# Reading a nanobody interface on a NIPSNAP domain protein

Target, a bacterial NIPSNAP domain-containing protein: MGSQFFLVHHYVKPGMAGQWWQKTGELMSDQSAMGKYVQDCMNLGFYNHSFMPVAQEGPMFCVWEAKEGISEADFQDFIDGPMGPNWGMSALNNNISKINLELTGGQAPYERKL

Starting nanobody: QVQLQESGGGLVQAGGSLRLSCAASGNNFRIYFMGWYRQAPGKERELVAGIYLSGYAVYADSVKGRFTISRDNAKNTVYLQMNSLKPEDTAVYYCAVYTYNRRSYAESGEYWGQGTQVTVSS

Predicted complex (target, then binder):
Amino acid sequence: MGSQFFLVHHYVKPGMAGQWWQKTGELMSDQSAMGKYVQDCMNLGFYNHSFMPVAQEGPMFCVWEAKEGISEADFQDFIDGPMGPNWGMSALNNNISKINLELTGGQAPYERKL
Amino acid sequence: QVQLQESGGGLVQAGGSLRLSCAASGNNFRIYFMGWYRQAPGKERELVAGIYLSGYAVYADSVKGRFTISRDNAKNTVYLQMNSLKPEDTAVYYCAVYTYNRRSYAESGEYWGQGTQVTVSS
Repeated sequence: MGSQFFLVHHYVKPGMAGQWWQKTGELMSDQSAMGKYVQDCMNLGFYNHSFMPVAQEGPMFCVWEAKEGISEADFQDFIDGPMGPNWGMSALNNNISKINLELTGGQAPYERKL
Repeated sequence: QVQLQESGGGLVQAGGSLRLSCAASGNNFRIYFMGWYRQAPGKERELVAGIYLSGYAVYADSVKGRFTISRDNAKNTVYLQMNSLKPEDTAVYYCAVYTYNRRSYAESGEYWGQGTQVTVSS
């Protein structure tokens, strides 16, 4: 067995897109801050593999990896909470789906980092 | 708002044990993660151990096998049992909690205790 993968479907809450994208841009342009965020997430048991925004207010898709044993409820709390990609402002509605690796013959969508 | 009350720090000889406690108070908040961070002089604050509502625990590599984290969800209290203590464990230990409030997004956040000194003498 190994780490788990979640598909996350984000929408920006009404009125929050300007603030969320401004903060996102600040973090993505700061290599040191982004590196710290990645390491903090890994210490908490999570790793972001992809970010695929379709529209400014959503949908935006991510694939996250979570350590083996972390529950779907624990991941939902993480992604909705202050350490998730809300940047502390509760800006996103996050719909999660656990990726069922039995349907891909056990093949993970990304090389495991956890 | 969430208020944190830490206890259990102090001076102990190498090889000894301490048990830290942190009680969180505050209504209407989901405390999904409770944990302990530490900061030694001249070093950055680092996660020591944390525990999710489910009981799933994470640990820094340096403390695995020696420290055990647990939580009592009815009391909103987190405990850190520290065994086989080493001088390198000397630091100020901070309780931290992460909250999410679906009814009031402004009340979601991270909250920190004031810190408790743990000193391990050789």

The site includes the target's helical N43, L44, D74, D77, F78 and D80, strand residue F46, and loop residues K13, K67 to S71, G81 to M83, and S90. Numbering runs sequentially along each chain, with no antibody scheme.

All structures and binding effects here are model predictions, not experimental findings. Each variant is compared with the parent sequence, the best design up to that point. Substitutions are always in the nanobody.

## Y to H at position 100, Y to P at 105

Is there any binding benefit from these CDR3 substitutions?

Result: Yes, a predicted benefit, and this variant becomes the parent sequence. H100 rests on target D80 as tyrosine did, while P105 trades packing on S90 for glancing contact with K13 and S90. Nanobody R102 gains a salt bridge to D80. Proline may help by stiffening the loop, but neither substitution is isolated.

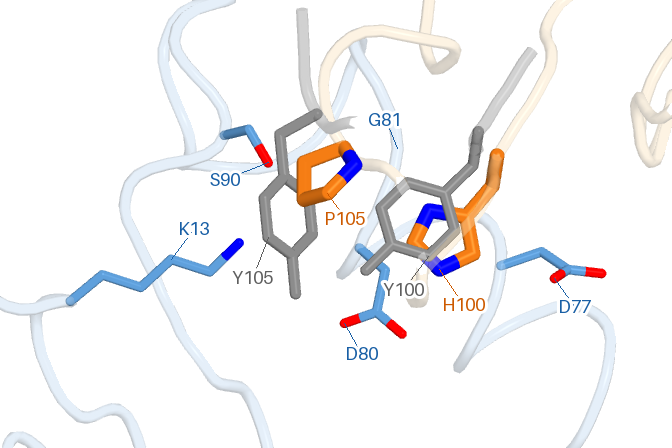
Y to H at 100 and Y to P at 105 near target K13, D80 and S90, with old side chains gray, new ones orange and target residues blue. In every panel, a dashed line is a polar contact in that particular model; a bond that most other predictions lack is treated as absent in the text.

## R to S at position 102, E to L at 110

Does this CDR3 pair make the association less stable?

Result: Yes, the predicted association is far less stable, with no reliable pose. Serine cannot replace arginine's salt bridge to target D80, a plausible cost. E110 only grazed target P82 and M83.

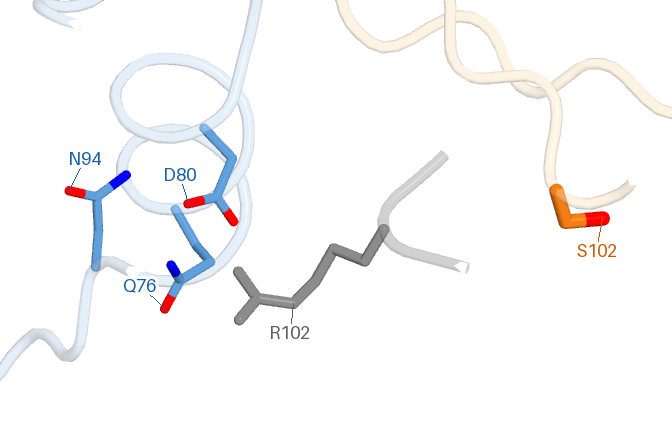
R to S at 102, overlaid on the parent's pose, near target Q76, D80 and N94.

## F to V at position 33, Y to F at 56, Y to N at 98

True or false: this variant and the parent sequence bind about equally.

Result: False; predicted binding is far worse, and the pose is uncertain. F33 in CDR1 and Y98 in CDR3 covered target L44, with Y98 also reaching M83. Smaller residues probably leave this hydrophobic patch exposed. In CDR2, F56 lacks the hydroxyl for a hydrogen bond to the target's E68 backbone.

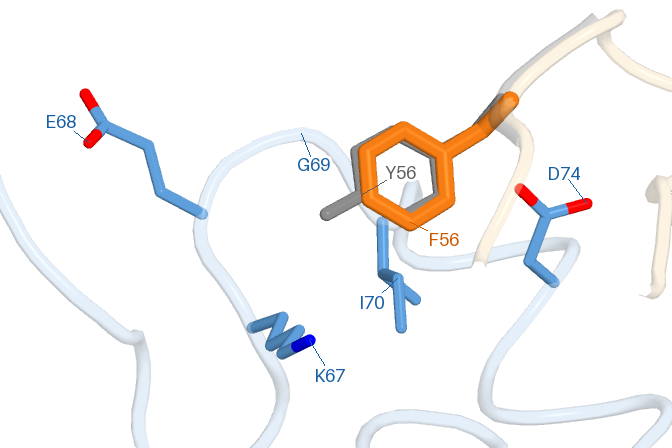
Y to F at 56 beside target E68, G69 and I70.

## Y to M at position 52, G to I at 109

Which direction does binding move?

Result: Sharply downward in the prediction, with no dependable pose. Y52 in CDR2 hydrogen-bonded to the target's L44 backbone and lay against F46 and D74. Methionine has neither its ring nor its hydroxyl. Isoleucine may also crowd CDR3 where G109 brushed target P82.

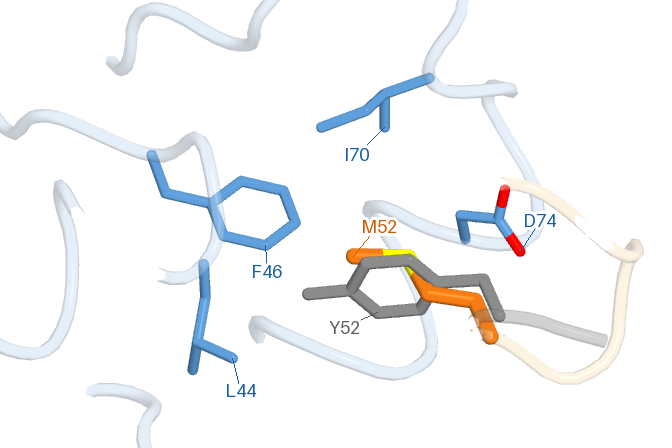
Y to M at 52 among target L44, F46 and D74.

## Y to F at position 32, Y to W at 52, A to G at 106

What do these substitutions do to binding?

Result: They strengthen predicted binding, and all three are carried forward. W52 keeps the hydrogen bond to the target's L44 backbone and extends its packing to L44, F78 and M83. F32 in CDR1 stays on target D77 but exchanges G81 and P82 for M83. Where alanine had no steady contact, G106 in CDR3 bonds through its backbone to target S90.

Nanobody H100 gains a hydrogen bond to the D77 backbone, while R102 loses its salt bridge. The credit cannot be divided among the substitutions.

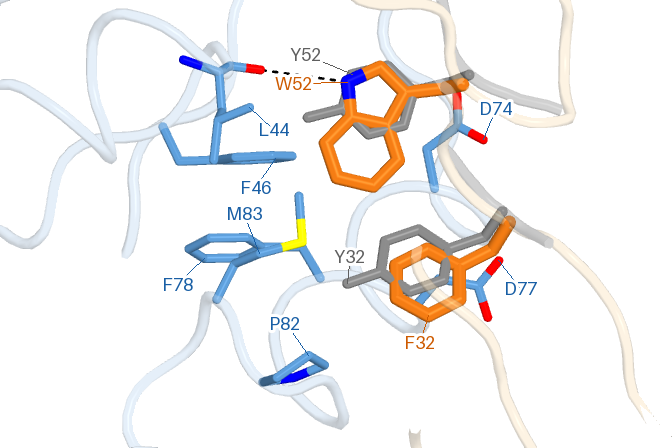
Y to W at 52 and Y to F at 32 with target L44, F46, D77, F78 and M83.

## H to N at position 100, G to W at 106, E to Y at 110

Do these CDR3 substitutions weaken or strengthen binding?

Result: They greatly weaken predicted binding. H100 hydrogen-bonded to target D77 and packed against D77 and D80, whereas N100 only skims D77. W106 retains the backbone bond to S90 and Y110 settles on P82, apparently without compensating.

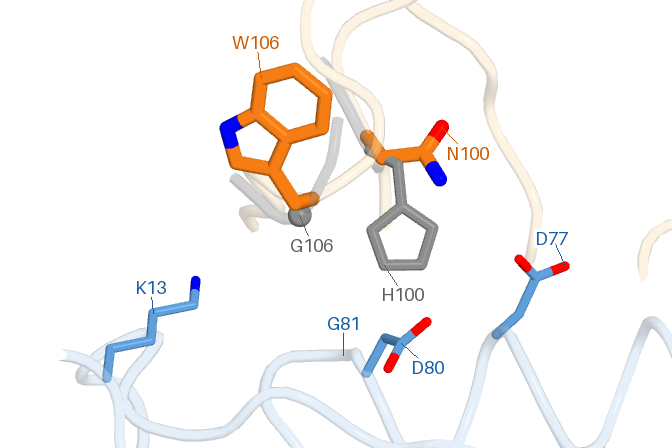
H to N at 100 and G to W at 106 near target K13, D77 and D80.

## F to N at position 32, Y to N at 56

Does this pair bring any binding benefit?

Result: None; it is a large predicted liability. N32 hydrogen-bonds to target D77 but leaves M83. N56 bonds to D74 and the G69 backbone, giving up tyrosine's E68 bond and its packing on G69 and I70. Nanobody W52 and H100 also lose their bonds to the target backbone. New polar contacts seem a poor exchange for the rings.

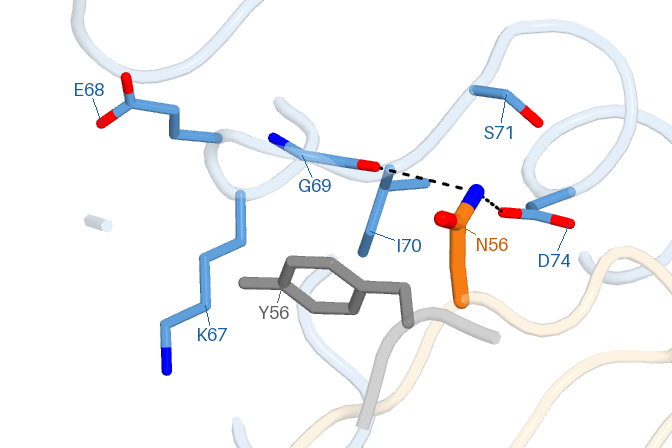
Y to N at 56 near target E68, G69, I70 and D74.

## F to Y at position 32, Y to M at 98, G to Y at 109

Does this combination make the association less stable?

Result: Yes, much less stable in the model. Y32 keeps target D77 but loses M83, and nanobody H100 loses its backbone bond and packing at D77. M98 still touches target P82 and M83, and Y109 grazes P82 as glycine did. These modest changes only partly explain the drop.

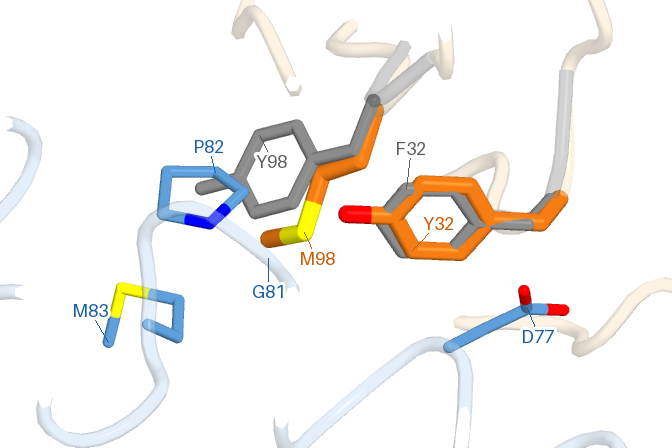
F to Y at 32 and Y to M at 98 beside target D77, P82 and M83.

## F to Y at position 32, Y to N at 56, E to Q at 107

True or false: this variant binds about as well as the parent sequence.

Result: False; it is predicted to bind worse. Y32 preserves packing on target D77 and M83, and Q107 in CDR3 loses only a faint touch on S90. N56 again trades tyrosine's contacts for bonds to G69 and D74, and nanobody W52 again loses its L44 bond. The repetition casts suspicion on N56.

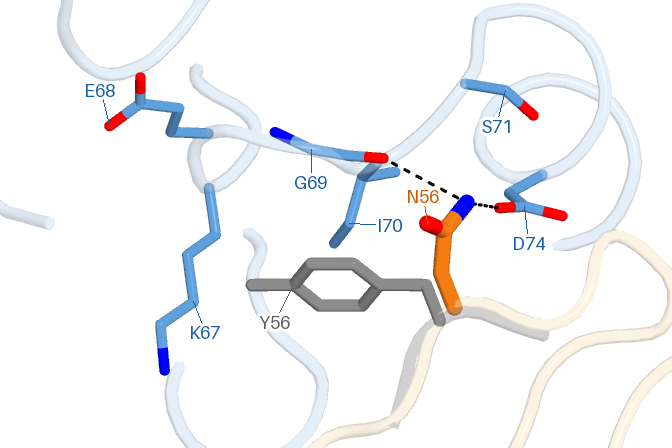
Y to N at 56 alongside target E68, G69, I70 and D74.

## R to H at position 30, F to H at 32

Which way does binding move with these CDR1 substitutions?

Result: Steeply downward, by prediction. R30 formed a salt bridge with target D77, but the shorter, mostly neutral histidine finds no steady partner. H32 keeps D77 and loses M83, and nanobody H100 loses its bond to the D77 backbone. A looser hold on this aspartate may explain the decline.

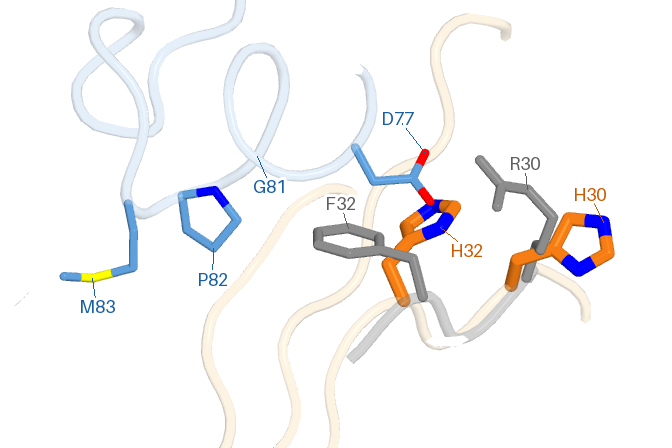
R to H at 30 and F to H at 32 near target D77 and M83.

## Y to S at position 56, Y to I at 98

What does this pair do to binding?

Result: It weakens modelled binding greatly. S56 keeps target I70 and bonds to D74 and the G69 backbone, but loses E68. I98 adds L44 to its contacts with P82 and M83. The pose shifts, however, and nanobody H100 loses packing on D77 and D80. Perhaps the smaller side chains seat the nanobody differently.

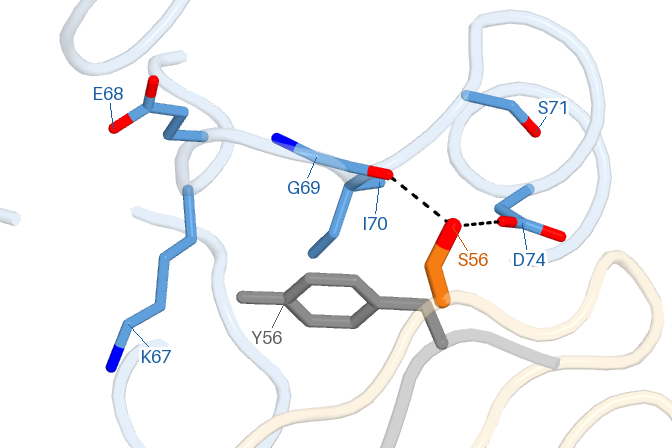
Y to S at 56 beside target E68, G69, I70 and D74.

## R to S at position 30, F to L at 32, F to I at 33

Do these CDR1 substitutions weaken or strengthen binding?

Result: They weaken predicted binding severely, leaving no trustworthy pose. Serine removes the charge that paired with target D77. Leucine and isoleucine remain hydrophobic but may not reproduce the flat rings' fit against D77, L44 and M83.

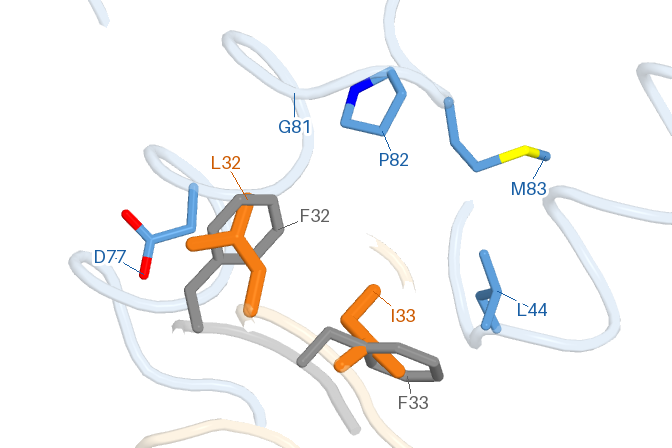
F to L at 32 and F to I at 33 near target L44, D77 and M83.

## W to Y at position 52, S to D at 104

Is there any binding benefit here?

Result: Yes, a computed benefit, and this variant becomes the parent sequence. Y52 keeps the bond to the target's L44 backbone and packing on F46 and D74, while giving up tryptophan's wider reach. Nanobody F32 gains G81 and P82, and Y98 regains L44, so the smaller ring may let its neighbors settle. Like serine, D104 in CDR3 has no steady contact, and its share is unknown.

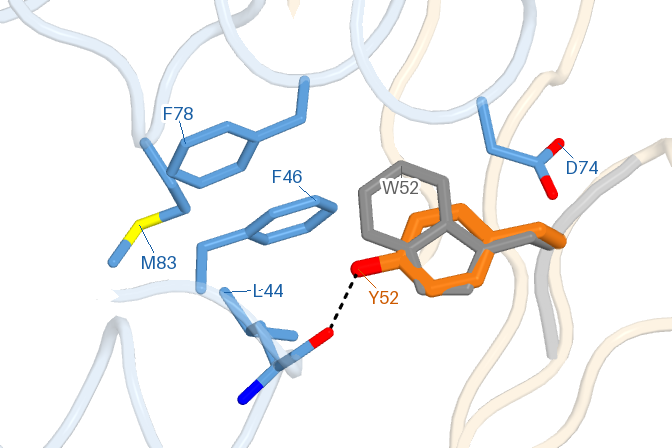
W to Y at 52 among target L44, F46, D74, F78 and M83.

## Y to E at position 56, H to N at 100

Does this pair make the association less stable?

Result: No, predicted stability is about the same, and the parent sequence stays. E56 loses the bond to target E68 but keeps packing on G69 and I70 and forms a salt bridge with K67. N100 hydrogen-bonds to D77 in place of histidine's backbone bond and packing. Nanobody D104 now pairs with K13 and takes over from G106 in bonding to S90. Gains and losses appear to cancel.

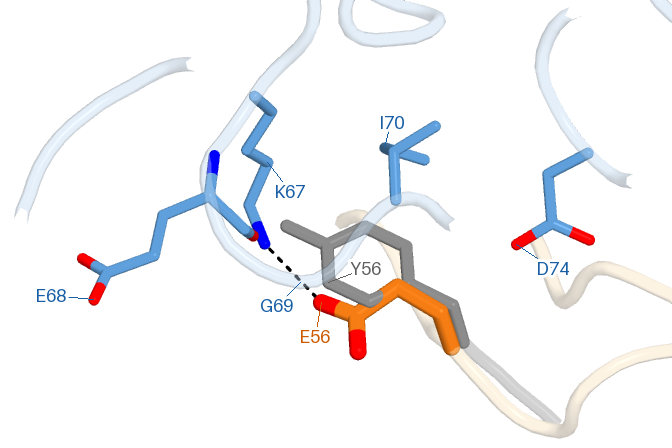
Y to E at 56 near target K67, G69 and I70.

## F to P at position 32, S to F at 54

True or false: this variant and the parent sequence bind about equally.

Result: False; modelled binding is far worse, and no convincing pose emerges. Proline removes the aromatic surface against target D77, G81 and P82 and may distort CDR1. In CDR2, bulky phenylalanine cannot make serine's hydrogen bond to D74.

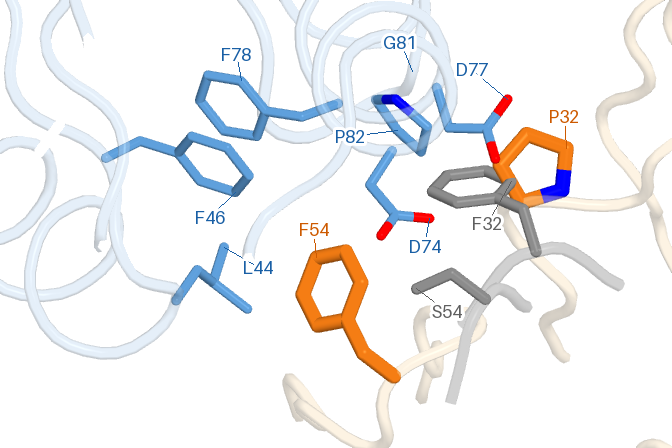
F to P at 32 and S to F at 54 near target D74, D77, G81 and P82.

## F to I at position 32, G to Q at 106

In which direction does binding move?

Result: Far downward, according to the model. I32 holds target D77 but loses G81 and P82. Q106 leans on D80, and glycine's backbone bond to S90 disappears. Both the ring's breadth and glycine's flexibility may be missed.

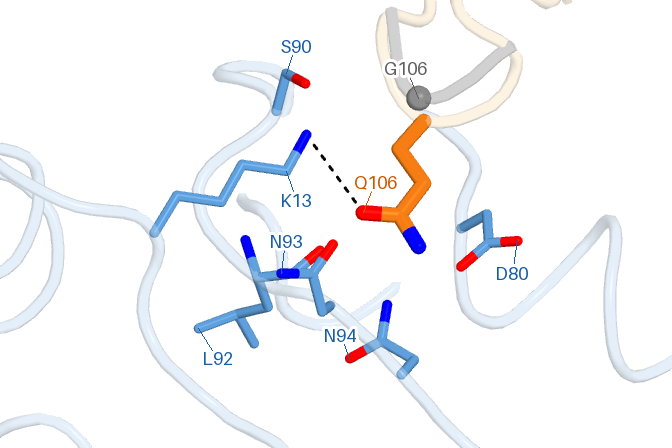
G to Q at 106 near target D80 and S90.

## F to R at position 32, Y to L at 98, E to R at 110

What does this combination do to binding?

Result: It sharply weakens predicted binding, and the pose is unresolved. All three original residues packed on target P82, with Y98 also covering L44 and M83. Replacing two rings and adding positive charges probably suits this largely nonpolar surface poorly, despite nearby D77.

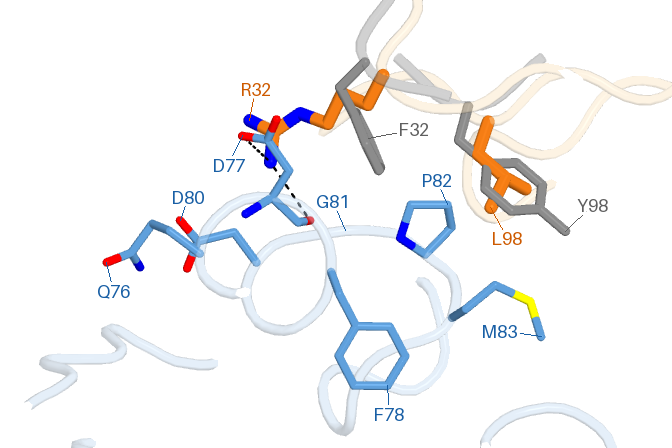
F to R at 32 and Y to L at 98 beside target D77, P82 and M83.

## F to N at position 32, G to V at 109

Do these substitutions weaken or strengthen binding?

Result: They greatly weaken predicted binding, with no credible pose. Asparagine is small and polar where F32 spanned target D77, G81 and P82. Valine adds bulk where G109 grazed P82. Either could be responsible.

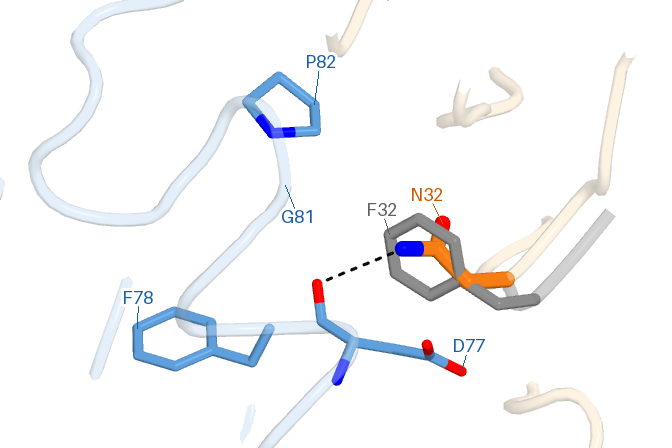
F to N at 32 near target D77, G81 and P82.

## The final design

The best design is the variant with W to Y at position 52 and S to D at 104: QVQLQESGGGLVQAGGSLRLSCAASGNNFRIFFMGWYRQAPGKERELVAGIYLSGYAVYADSVKGRFTISRDNAKNTVYLQMNSLKPEDTAVYYCAVYTHNRRDPGESGEYWGQGTQVTVSS

It differs from the start at F32, H100, D104, P105 and G106. Its predicted binding is far better, and its interface is modelled with confidence.

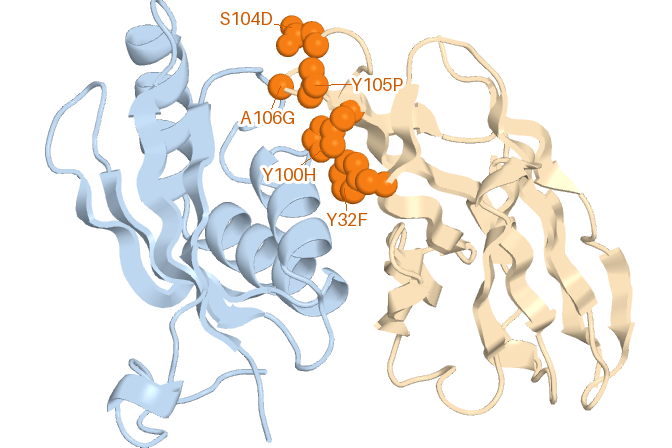
The final complex, with the target pale blue, the nanobody pale orange and side chains that differ from the start as orange spheres.

## What this target wants

The predictions favor an aromatic core: nanobody F32 across target D77, G81 and P82, F33 on L44, and Y98 over L44, P82 and M83. Position 52 suits a ring that can also hydrogen-bond to the L44 backbone, either tyrosine or tryptophan.

Around this core, they favor partners for the target's aspartates: R30 for D77, S54 for D74, and H100 against D77 and D80. Position 56 suits a side chain that covers G69 and I70 and makes a polar contact, as tyrosine does. Glutamate there, paired with N100, leaves predicted binding level. Glycine is favored at 106, whose backbone meets S90, and at 109, beside P82.

The predictions argue against nonaromatic residues at 32, 33, 52 and 98, short polar residues at 56, loss of the charge at 30, and bulk at 54, 106 or 109. Because every variant combines substitutions, these preferences are inferences from recurring patterns and modelled contacts.